# Fitting a Helical Minibinder to the C-Terminal Domain of HscB

Target sequence: MEYLDQLKGILEPGENFPLPELFKMEMLALTERLLELEMAASAEERAQFEKQVHELMGRQFLEVSEDIQAYARGKASLGQVTLLKEYYVKQKYCLRIMERLSTFASRDQVS

Starting binder sequence: SGGDPEVDKVFYYLDIASPYVFKVAGKATKEQRKKIREIHRKSVMNPEDDAEKLKKGLEKKVKEIL

Computed backbone of the complex, before any changes:
């Protein structure tokens, strides 16, 4: 998902964007799961977790797919910009999780 | 870099703590790894305000297990 490039700069550097509490708890739970997988995951457990995160990212994208197009055309409303800021933050955290999981796979393998 | 400050802090401390934890886990038994995982999780999810204090506290607790 490369839609984050279209949203580059939507947040000011260092801008705080508090997430809804339910989503913040979900991110913390995913981070706890990531920590479990770092030291002892089977290939099946990793694949299942990757699928879970990818499906979450896909659902997040579907919620704002039209808003992204409006933003790219310079026509997003203030409400749409707020939704896209939230989407941008959610996607960045999911990508950080995926990047770390990929790093663990490379460390654990002979390759 | 912008975002939720609480989640940003968790990822920041995860980046700080994980290299040490990963290194020592490679030499730990399965039972030791379970304990190390719990200490790592608690440190990252309830972090100190100071990254160096978090790292030293984590190292102390992990060494007690090994």
């Amino acid at each position: 998902m490369e839609y984050l490039d279209q949203l580059k700069g939507i947040l000011e550097p260092g801008e705080n964007f508090p997430l809804p509490e339910l989503f913040k708890m979900e991110m913390l739970a995913l981070t706890e799961r990531l920590l479990e997988l770092e030291m002892a995951a089977s290939a099946e457990e990793r694949a299942q977790f990757e699928k879970q995160v990818h499906e979450l990212m896909g659902r997040q994208f579907l919620e704002v797919s039209e808003d992204i197009q409006a933003y790219a055309r310079g026509k997003a409303s203030l409400g749409q910009v707020t939704l896209l800021k939230e989407y941008y933050v959610k996607q960045k955290y999911c990508l950080r999780i995926m990047e770390r999981l990929s790093t663990f796979a490379s460390r654990d393998q002979v390759s | 870099s912008g975002g939720d400050p609480e989640v940003d802090k968790v990822f920041y401390y995860l980046d700080i703590a994980s290299p040490y934890v990963f290194k020592v886990a490679g030499k730990a038994t399965k039972e030791q790894r379970k304990k190390i995982r719990e200490i790592h999780r608690k440190s990252v999810m309830n972090p100190e305000d100071d990254a160096e204090k978090l790292k030293k506290g984590l190292e102390k607790k992990v060494k007690e297990i090994l």

The target comes from a Chitinophaga protein containing a co-chaperone HscB C-terminal oligomerisation domain, and the binder is a 66-residue minibinder. All structures and outcomes here come from computation, with no measured affinity behind them.

The site is mostly helical. Target Leu28, Leu35 and Met39 form a nonpolar strip bordered by the acidic Glu32, Glu36 and Glu38, while target Tyr93, Arg96, Ile97, Arg100 and Arg107 make a more basic flank. The binder's first helix touches both strip and flank, its second helix follows the strip, and its N-terminal loop meets the target loop around Phe17. Each candidate is made from the best design so far and compared with it.

## The two binder helices

The first candidate changes glycine 3 to lysine, phenylalanine 11 to proline and arginine 37 to asparagine. It is predicted to bind far worse, and it cannot be placed reliably on the target. Binder Phe11 normally rests against target Tyr93, Arg96 and Ile97. Proline removes that aromatic ring and tends to break helices, making it a plausible cause, although the mutations are not separated.

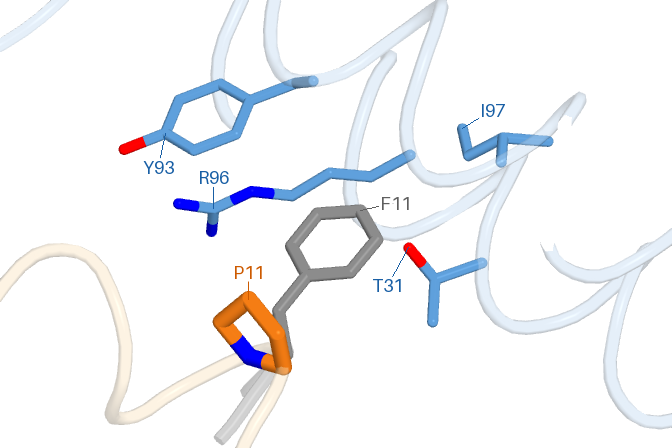
Phenylalanine 11 to proline, overlaid on the earlier pose, with the old side chain gray, the new one orange, and target Thr31, Tyr93, Arg96 and Ile97 blue. These views use one predicted model apiece and draw its polar contacts as dashes; a bond that most other predictions lack is treated as absent in the text.

Changing arginine 37 to phenylalanine brings a large predicted loss. Binder Arg37 lies against target Glu36 and Met39, whereas the candidate has no dependable bound arrangement to inspect. A rigid ring may fit poorly where a flexible chain sits, but no contacts are available to confirm this.

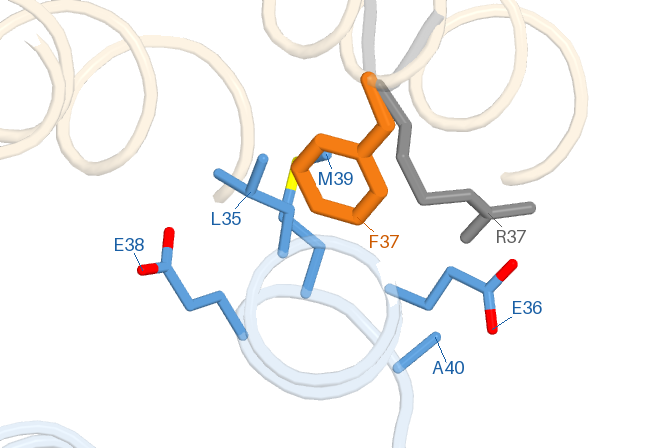
Arginine 37 to phenylalanine, overlaid on the earlier pose near target Leu35, Glu36 and Met39.

The next candidate combines glutamate 6 to phenylalanine, leucine 14 to tyrosine and histidine 40 to tyrosine. The modelled interaction gets much stronger, and all three mutations are carried forward. Binder position 6 trades a salt bridge with target Lys24 for packing against Lys24 and Met25. Binder Tyr14 keeps leucine's contacts with target Leu35 and Arg100, adds Thr31 and Leu34, and hydrogen-bonds to Glu38. Where binder His40 meets only target Leu35, Tyr40 also covers Leu28, Thr31 and Glu32 and hydrogen-bonds to Thr31.

Tyrosine seems suited to a nonpolar strip with polar edges, since its ring covers surface while its hydroxyl finds a partner. This comparison alone cannot divide the credit among the mutations.

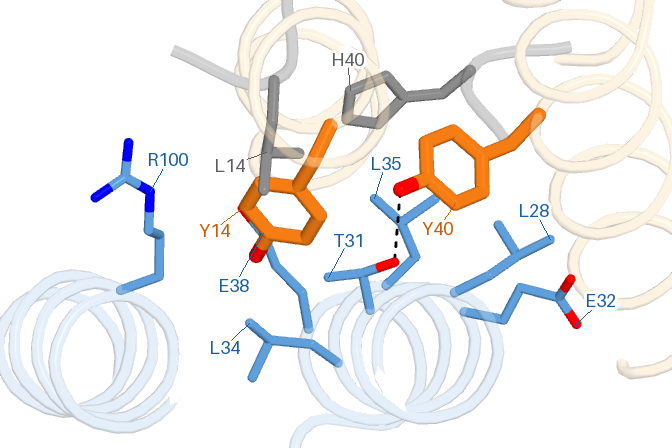
Leucine 14 to tyrosine and histidine 40 to tyrosine, with target Leu28, Thr31, Leu35, Glu38 and Arg100.

Together, phenylalanine 22 to glutamine, arginine 41 to leucine and valine 44 to glycine are computed to be unfavorable. Binder position 22 switches from target Arg107 to Glu38, and binder Leu41 retains arginine's contacts with target Leu28 and Glu32. Binder Gly44 hardly reaches target Leu28, which valine covers. That lost packing may contribute.

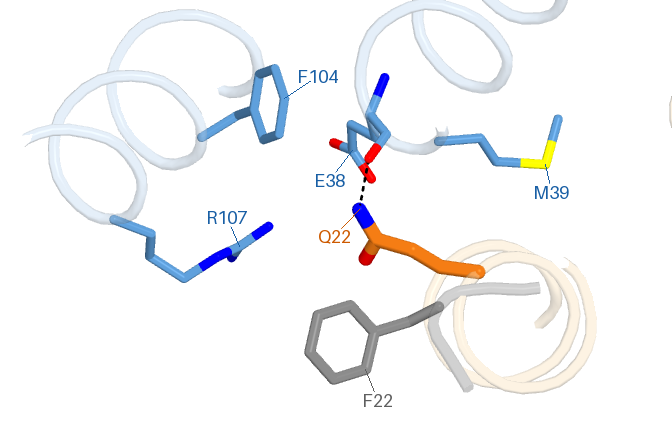
Phenylalanine 22 to glutamine near target Glu38, Met39, Phe104 and Arg107, with the old binder overlaid on the new pose.

Mutating phenylalanine 22 to isoleucine gives a predicted gain, and this becomes the best design so far. Both side chains touch target Arg107. The new contacts arise nearby, between binder Val21 and target Leu35, and between binder Val24 and Ala25 and target Met39. The smaller residue may let the end of the first helix settle closer.

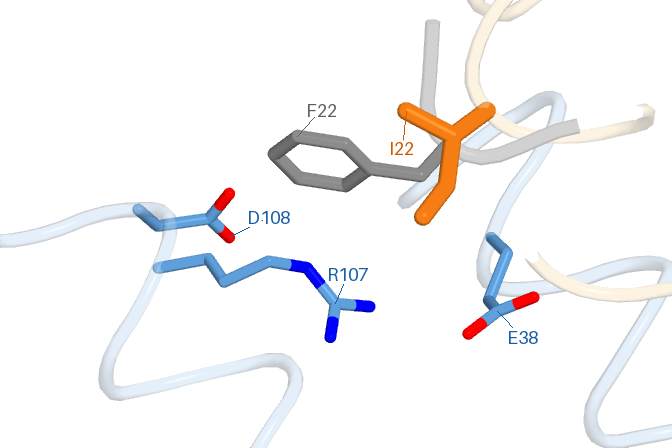
Phenylalanine 22 to isoleucine, with target Glu38, Arg107 and Asp108.

With serine 1 to arginine, phenylalanine 6 to tyrosine and tyrosine 40 to leucine, the modelled interaction gets much weaker. Binder position 1 only grazes target Gly14 either way, and binder Tyr6 keeps target Lys24 but loses Met25. Binder Leu40 gives up tyrosine's broad packing and its hydrogen bond to target Thr31, merely brushing Met39. Position 40 is the likeliest cause, though it is not isolated here.

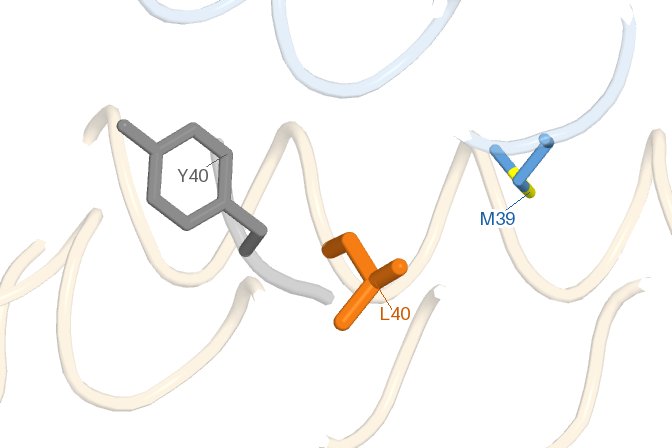
Tyrosine 40 to leucine beside target Met39, with the old binder overlaid on the new pose.

## Around target Tyr93

Changing aspartate 4 to tryptophan is expected to hurt. Binder Asp4 hydrogen-bonds to the backbone of target Leu19, and its own backbone bonds to target Tyr93. Tryptophan finds no lasting contact, and the backbone bonds from binder Gly3 to target Glu15 and Phe17 also disappear. The bulky ring probably unsettles the pairing of the two loops.

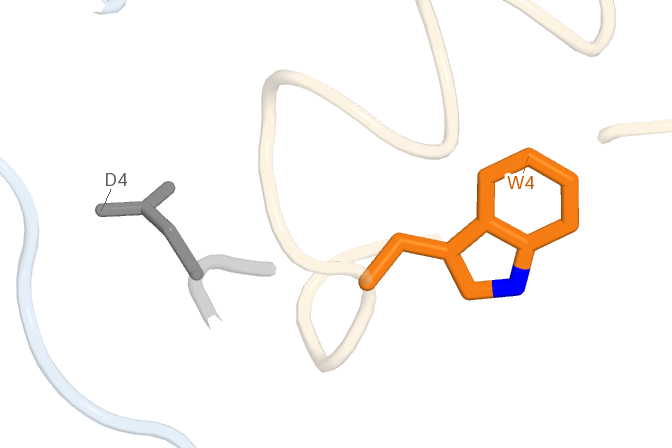
Aspartate 4 to tryptophan, with the old binder overlaid on the new pose and no target residue near enough to draw.

Phenylalanine 11 to leucine leaves predicted binding about the same. Binder Leu11 keeps target Tyr93 and Arg96, loses Thr31 and Ile97, and picks up Arg100. An aliphatic side chain can apparently cover the ring and arginine stems here adequately. With no advantage to the change, the binder keeps Phe11.

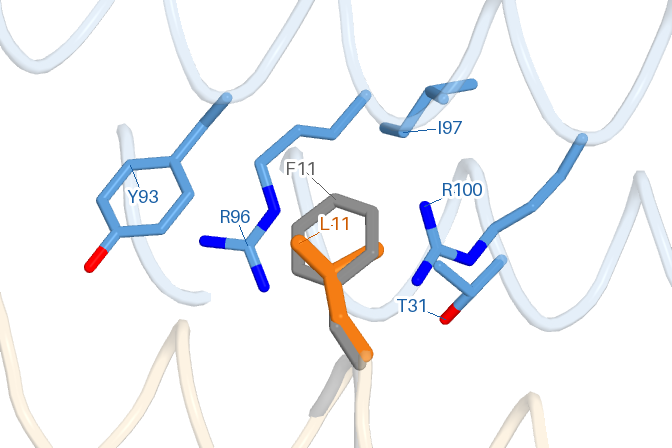
Phenylalanine 11 to leucine among target Thr31, Tyr93, Arg96, Ile97 and Arg100.

## The nonpolar strip and its borders

The mutation of arginine 37 to leucine is computed to be roughly neutral and is not kept. Leucine spreads over target Glu32, Leu35, Glu36 and Met39, but the salt bridges from binder Arg37 and Arg33 to target Glu36 are lost. Added packing may offset lost charge pairing. This also suggests that phenylalanine's difficulty here involves shape more than the missing charge.

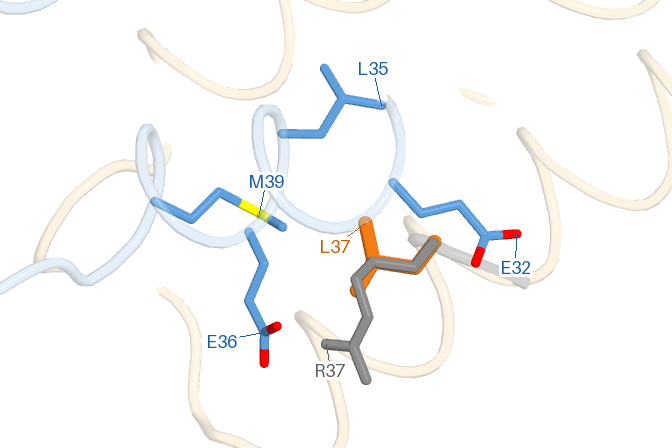
Arginine 37 to leucine, with target Glu32, Leu35, Glu36 and Met39.

Changing valine 21 to alanine makes little predicted difference, so valine stays. Binder Ala21 no longer reaches target Glu38 but still meets Leu35 and Met39. The helices seem close enough here for a methyl group to serve.

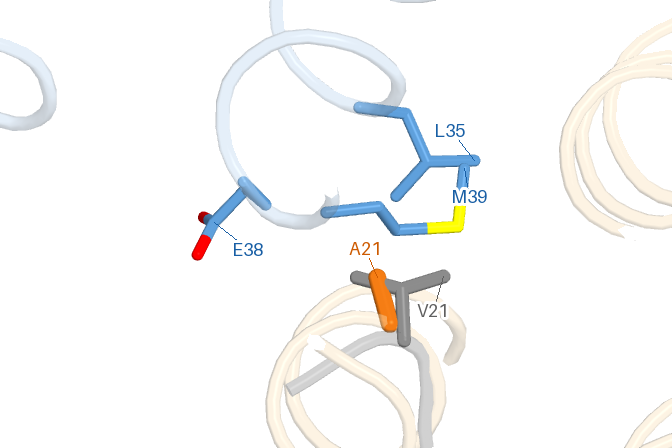
Valine 21 to alanine beside target Leu35, Glu38 and Met39.

After phenylalanine 11 to methionine, the modelled interaction is essentially unchanged, and phenylalanine again remains. Binder Met11 preserves contact with target Tyr93, Arg96 and Ile97 and exchanges Thr31 for Arg100. Together with the leucine result, this suggests that the position accepts sizable nonpolar side chains of several shapes.

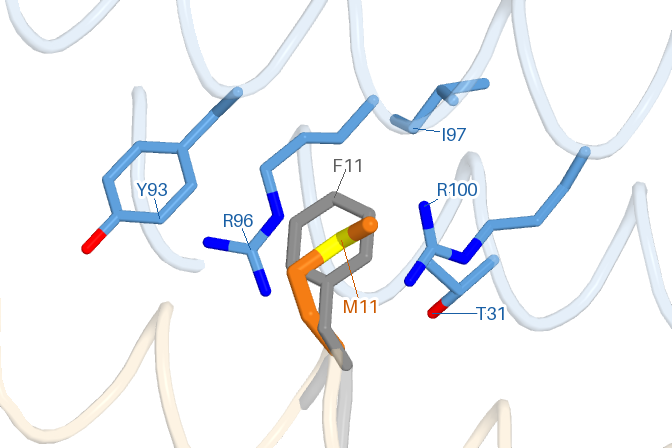
Phenylalanine 11 to methionine among target Thr31, Tyr93, Arg96, Ile97 and Arg100.

A candidate with tyrosine 40 to histidine is predicted to bind far worse. Binder His40 still touches target Thr31 and Leu35, but loses Leu28, Glu32 and the hydrogen bond to Thr31. Because only the starting residue at this position is restored, the comparison isolates tyrosine's value. The smaller, more polar histidine probably cannot span the strip.

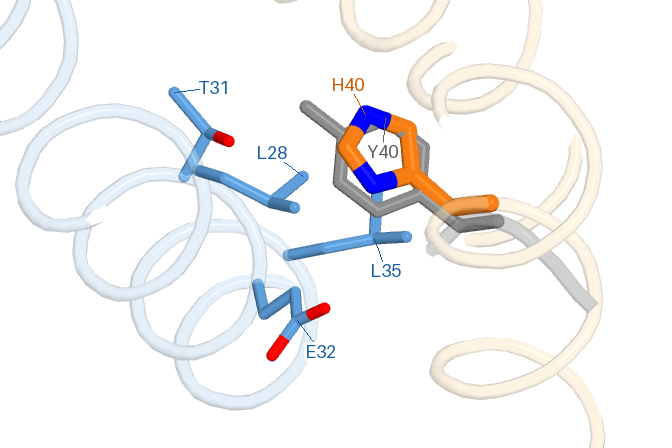
Tyrosine 40 to histidine, with target Leu28, Thr31, Glu32 and Leu35.

Valine 44 to glycine, now on its own, produces a large predicted loss. Valine's contact with target Leu28 nearly vanishes, and on the other helix binder Phe11, Ala17 and Ser18 lose contacts with target Thr31, Leu35 and Glu38, respectively. Glycine both removes a side chain and makes helices less stable, which could explain effects so far from the mutation.

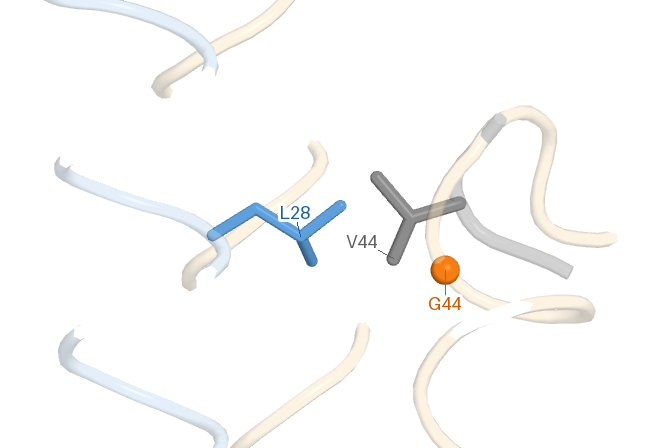
Valine 44 to glycine beside target Leu28.

## The binder's N-terminal end

Mutating glycine 3 to tyrosine has little effect on predicted binding, and glycine is retained. Binder Tyr3 keeps the backbone bond to target Phe17 and loses the one to Glu15. It adds packing against target Leu11 and Val89, and its backbone bonds to target Tyr93. These additions yield no clear net benefit.

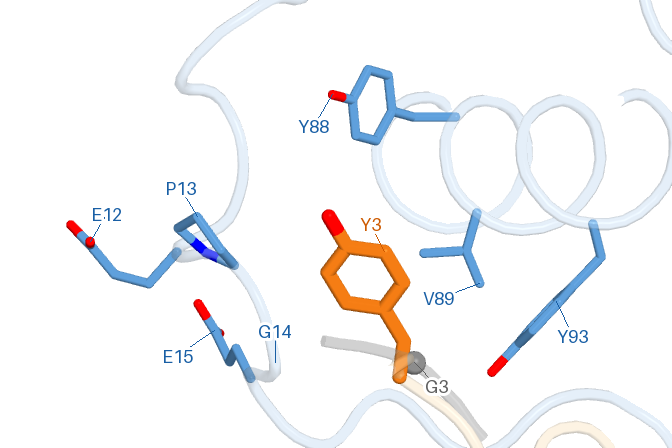
Glycine 3 to tyrosine near target Glu15, Tyr88, Val89 and Tyr93.

With aspartate 4 to asparagine, the modelled interaction gets weaker. The side chain's hydrogen bond moves from the backbone of target Leu19 to that of Phe17, and contact with target Lys24 is lost. The two residues are almost the same size, so aspartate's advantage probably lies in its charge or in how it accepts hydrogen bonds.

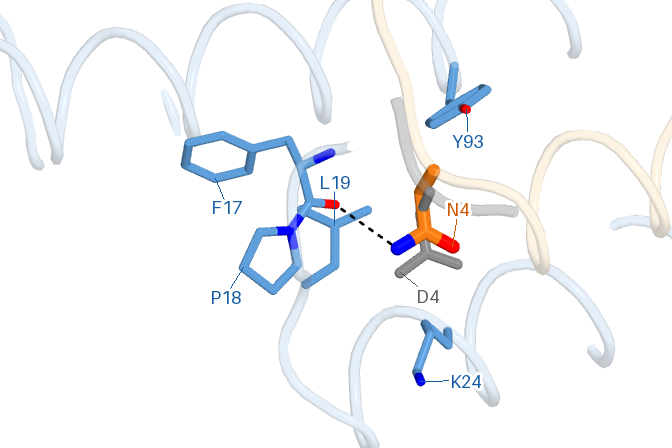
Aspartate 4 to asparagine, with target Phe17, Pro18, Leu19, Lys24 and Tyr93.

Phenylalanine 6 to leucine is expected neither to help nor to hurt, and is set aside. Binder Leu6 touches target Lys24 but no longer Met25, while binder Asp4 gains a salt bridge to target Lys24. The aromatic ring appears dispensable here.

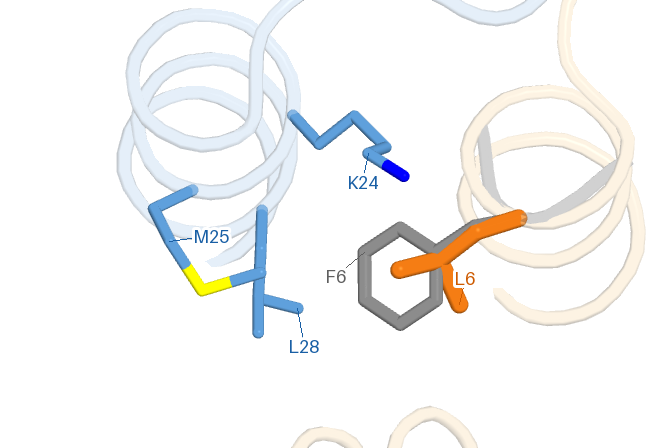
Phenylalanine 6 to leucine beside target Lys24, Met25 and Leu28.

## The centre and edges of the site

Changing tyrosine 14 to tryptophan is computed to be strongly unfavorable. Binder Trp14 still contacts target Thr31, Leu34, Leu35 and Arg100, but it hydrogen-bonds to the backbone of Thr31 and only leans against Glu38. Elsewhere, binder Val24 loses target Met39 and binder Arg33 loses target Glu36. Although well surrounded, the larger ring may shift the binder while sacrificing a useful hydroxyl bond.

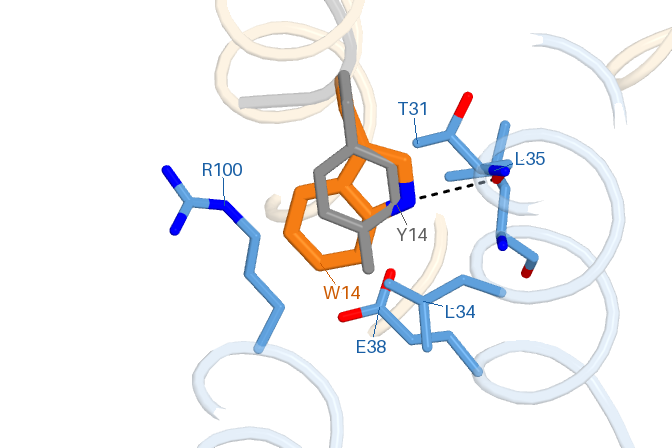
Tyrosine 14 to tryptophan among target Thr31, Leu34, Leu35, Glu38 and Arg100.

Another candidate carries valine 10 to threonine, alanine 25 to arginine and arginine 33 to leucine. The predicted loss is large, and its position on the target is uncertain. Before mutation, binder Val10 meets target Leu28 and Thr31, binder Ala25 meets target Met39, and binder Arg33 forms a salt bridge with target Glu36. Added polarity, crowding or lost charge could each be responsible.

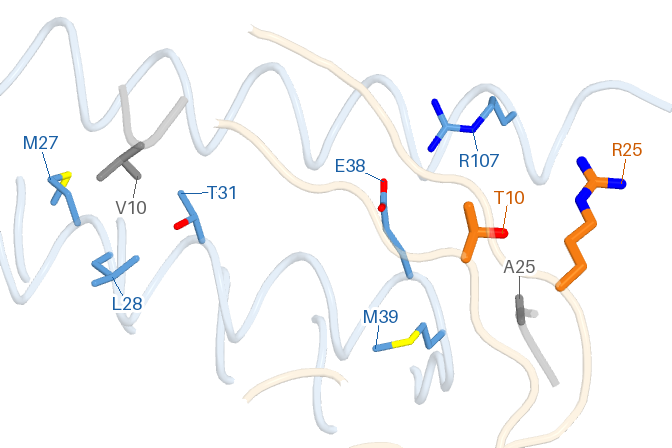
Valine 10 to threonine and alanine 25 to arginine, overlaid on the earlier pose near target Leu28, Thr31, Glu38 and Met39.

Combining aspartate 4 to asparagine, aspartate 15 to serine and tyrosine 40 to leucine is expected to hurt. Binder Asn4 again bonds to the backbone of target Phe17, and binder Ser15 lacks aspartate's salt bridge to target Arg100. Binder Leu40 loses target Leu28 and the hydrogen bond to Thr31, yet stays against Thr31, Glu32 and Leu35. That remaining packing may be why the loss is smaller than in the earlier Leu40 candidate.

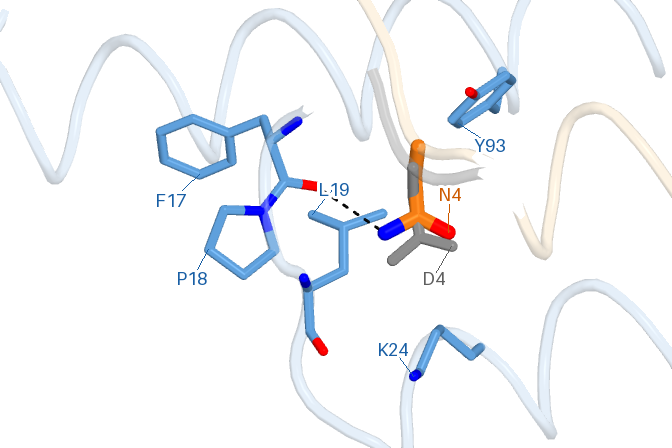
Aspartate 4 to asparagine near target Phe17, Leu19, Lys24 and Tyr93.

## The whole interface

The best design overall carries glutamate 6 to phenylalanine, leucine 14 to tyrosine, phenylalanine 22 to isoleucine and histidine 40 to tyrosine. It is predicted to bind far better than the start, with a confidently modelled interface.

Final binder sequence: SGGDPFVDKVFYYYDIASPYVIKVAGKATKEQRKKIREIYRKSVMNPEDDAEKLKKGLEKKVKEIL

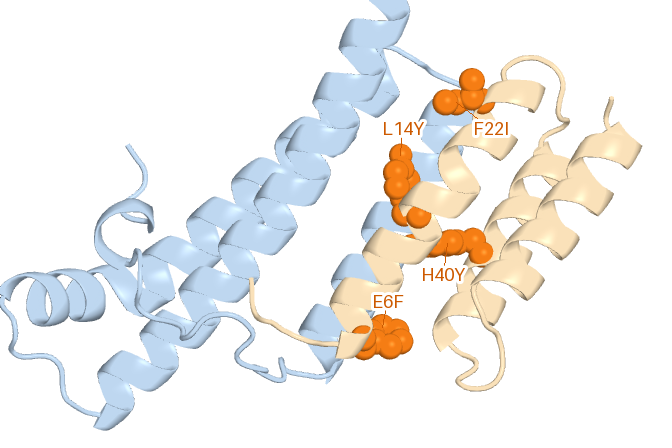
The final complex, with the target pale blue, the binder pale orange and the side chains that differ from the start as orange spheres.

The predictions favor a binder that covers the target's nonpolar strip and hydrogen-bonds along its edges. Binder Tyr14 and Tyr40 do both, bonding to target Glu38 and Thr31, respectively. Around them, the preferred binder residues are Val44 against target Leu28, Ile22 beside target Arg107, and Asp4 at the backbone of target Leu19. Salt bridges from binder Asp15 to target Arg100 and from binder Arg33 to target Glu36 accompany this arrangement, though neither residue is mutated alone.

There is more freedom elsewhere in the binder. Position 11 accepts phenylalanine, leucine or methionine, positions 6 and 37 accept leucine, position 21 alanine, and position 3 tyrosine. The predictions disfavor tryptophan at binder position 4 or 14, asparagine at 4, phenylalanine at 37, histidine at 40 and glycine at 44. Leucine at 40 and proline at 11 also look best avoided, although that evidence comes only from combined mutations.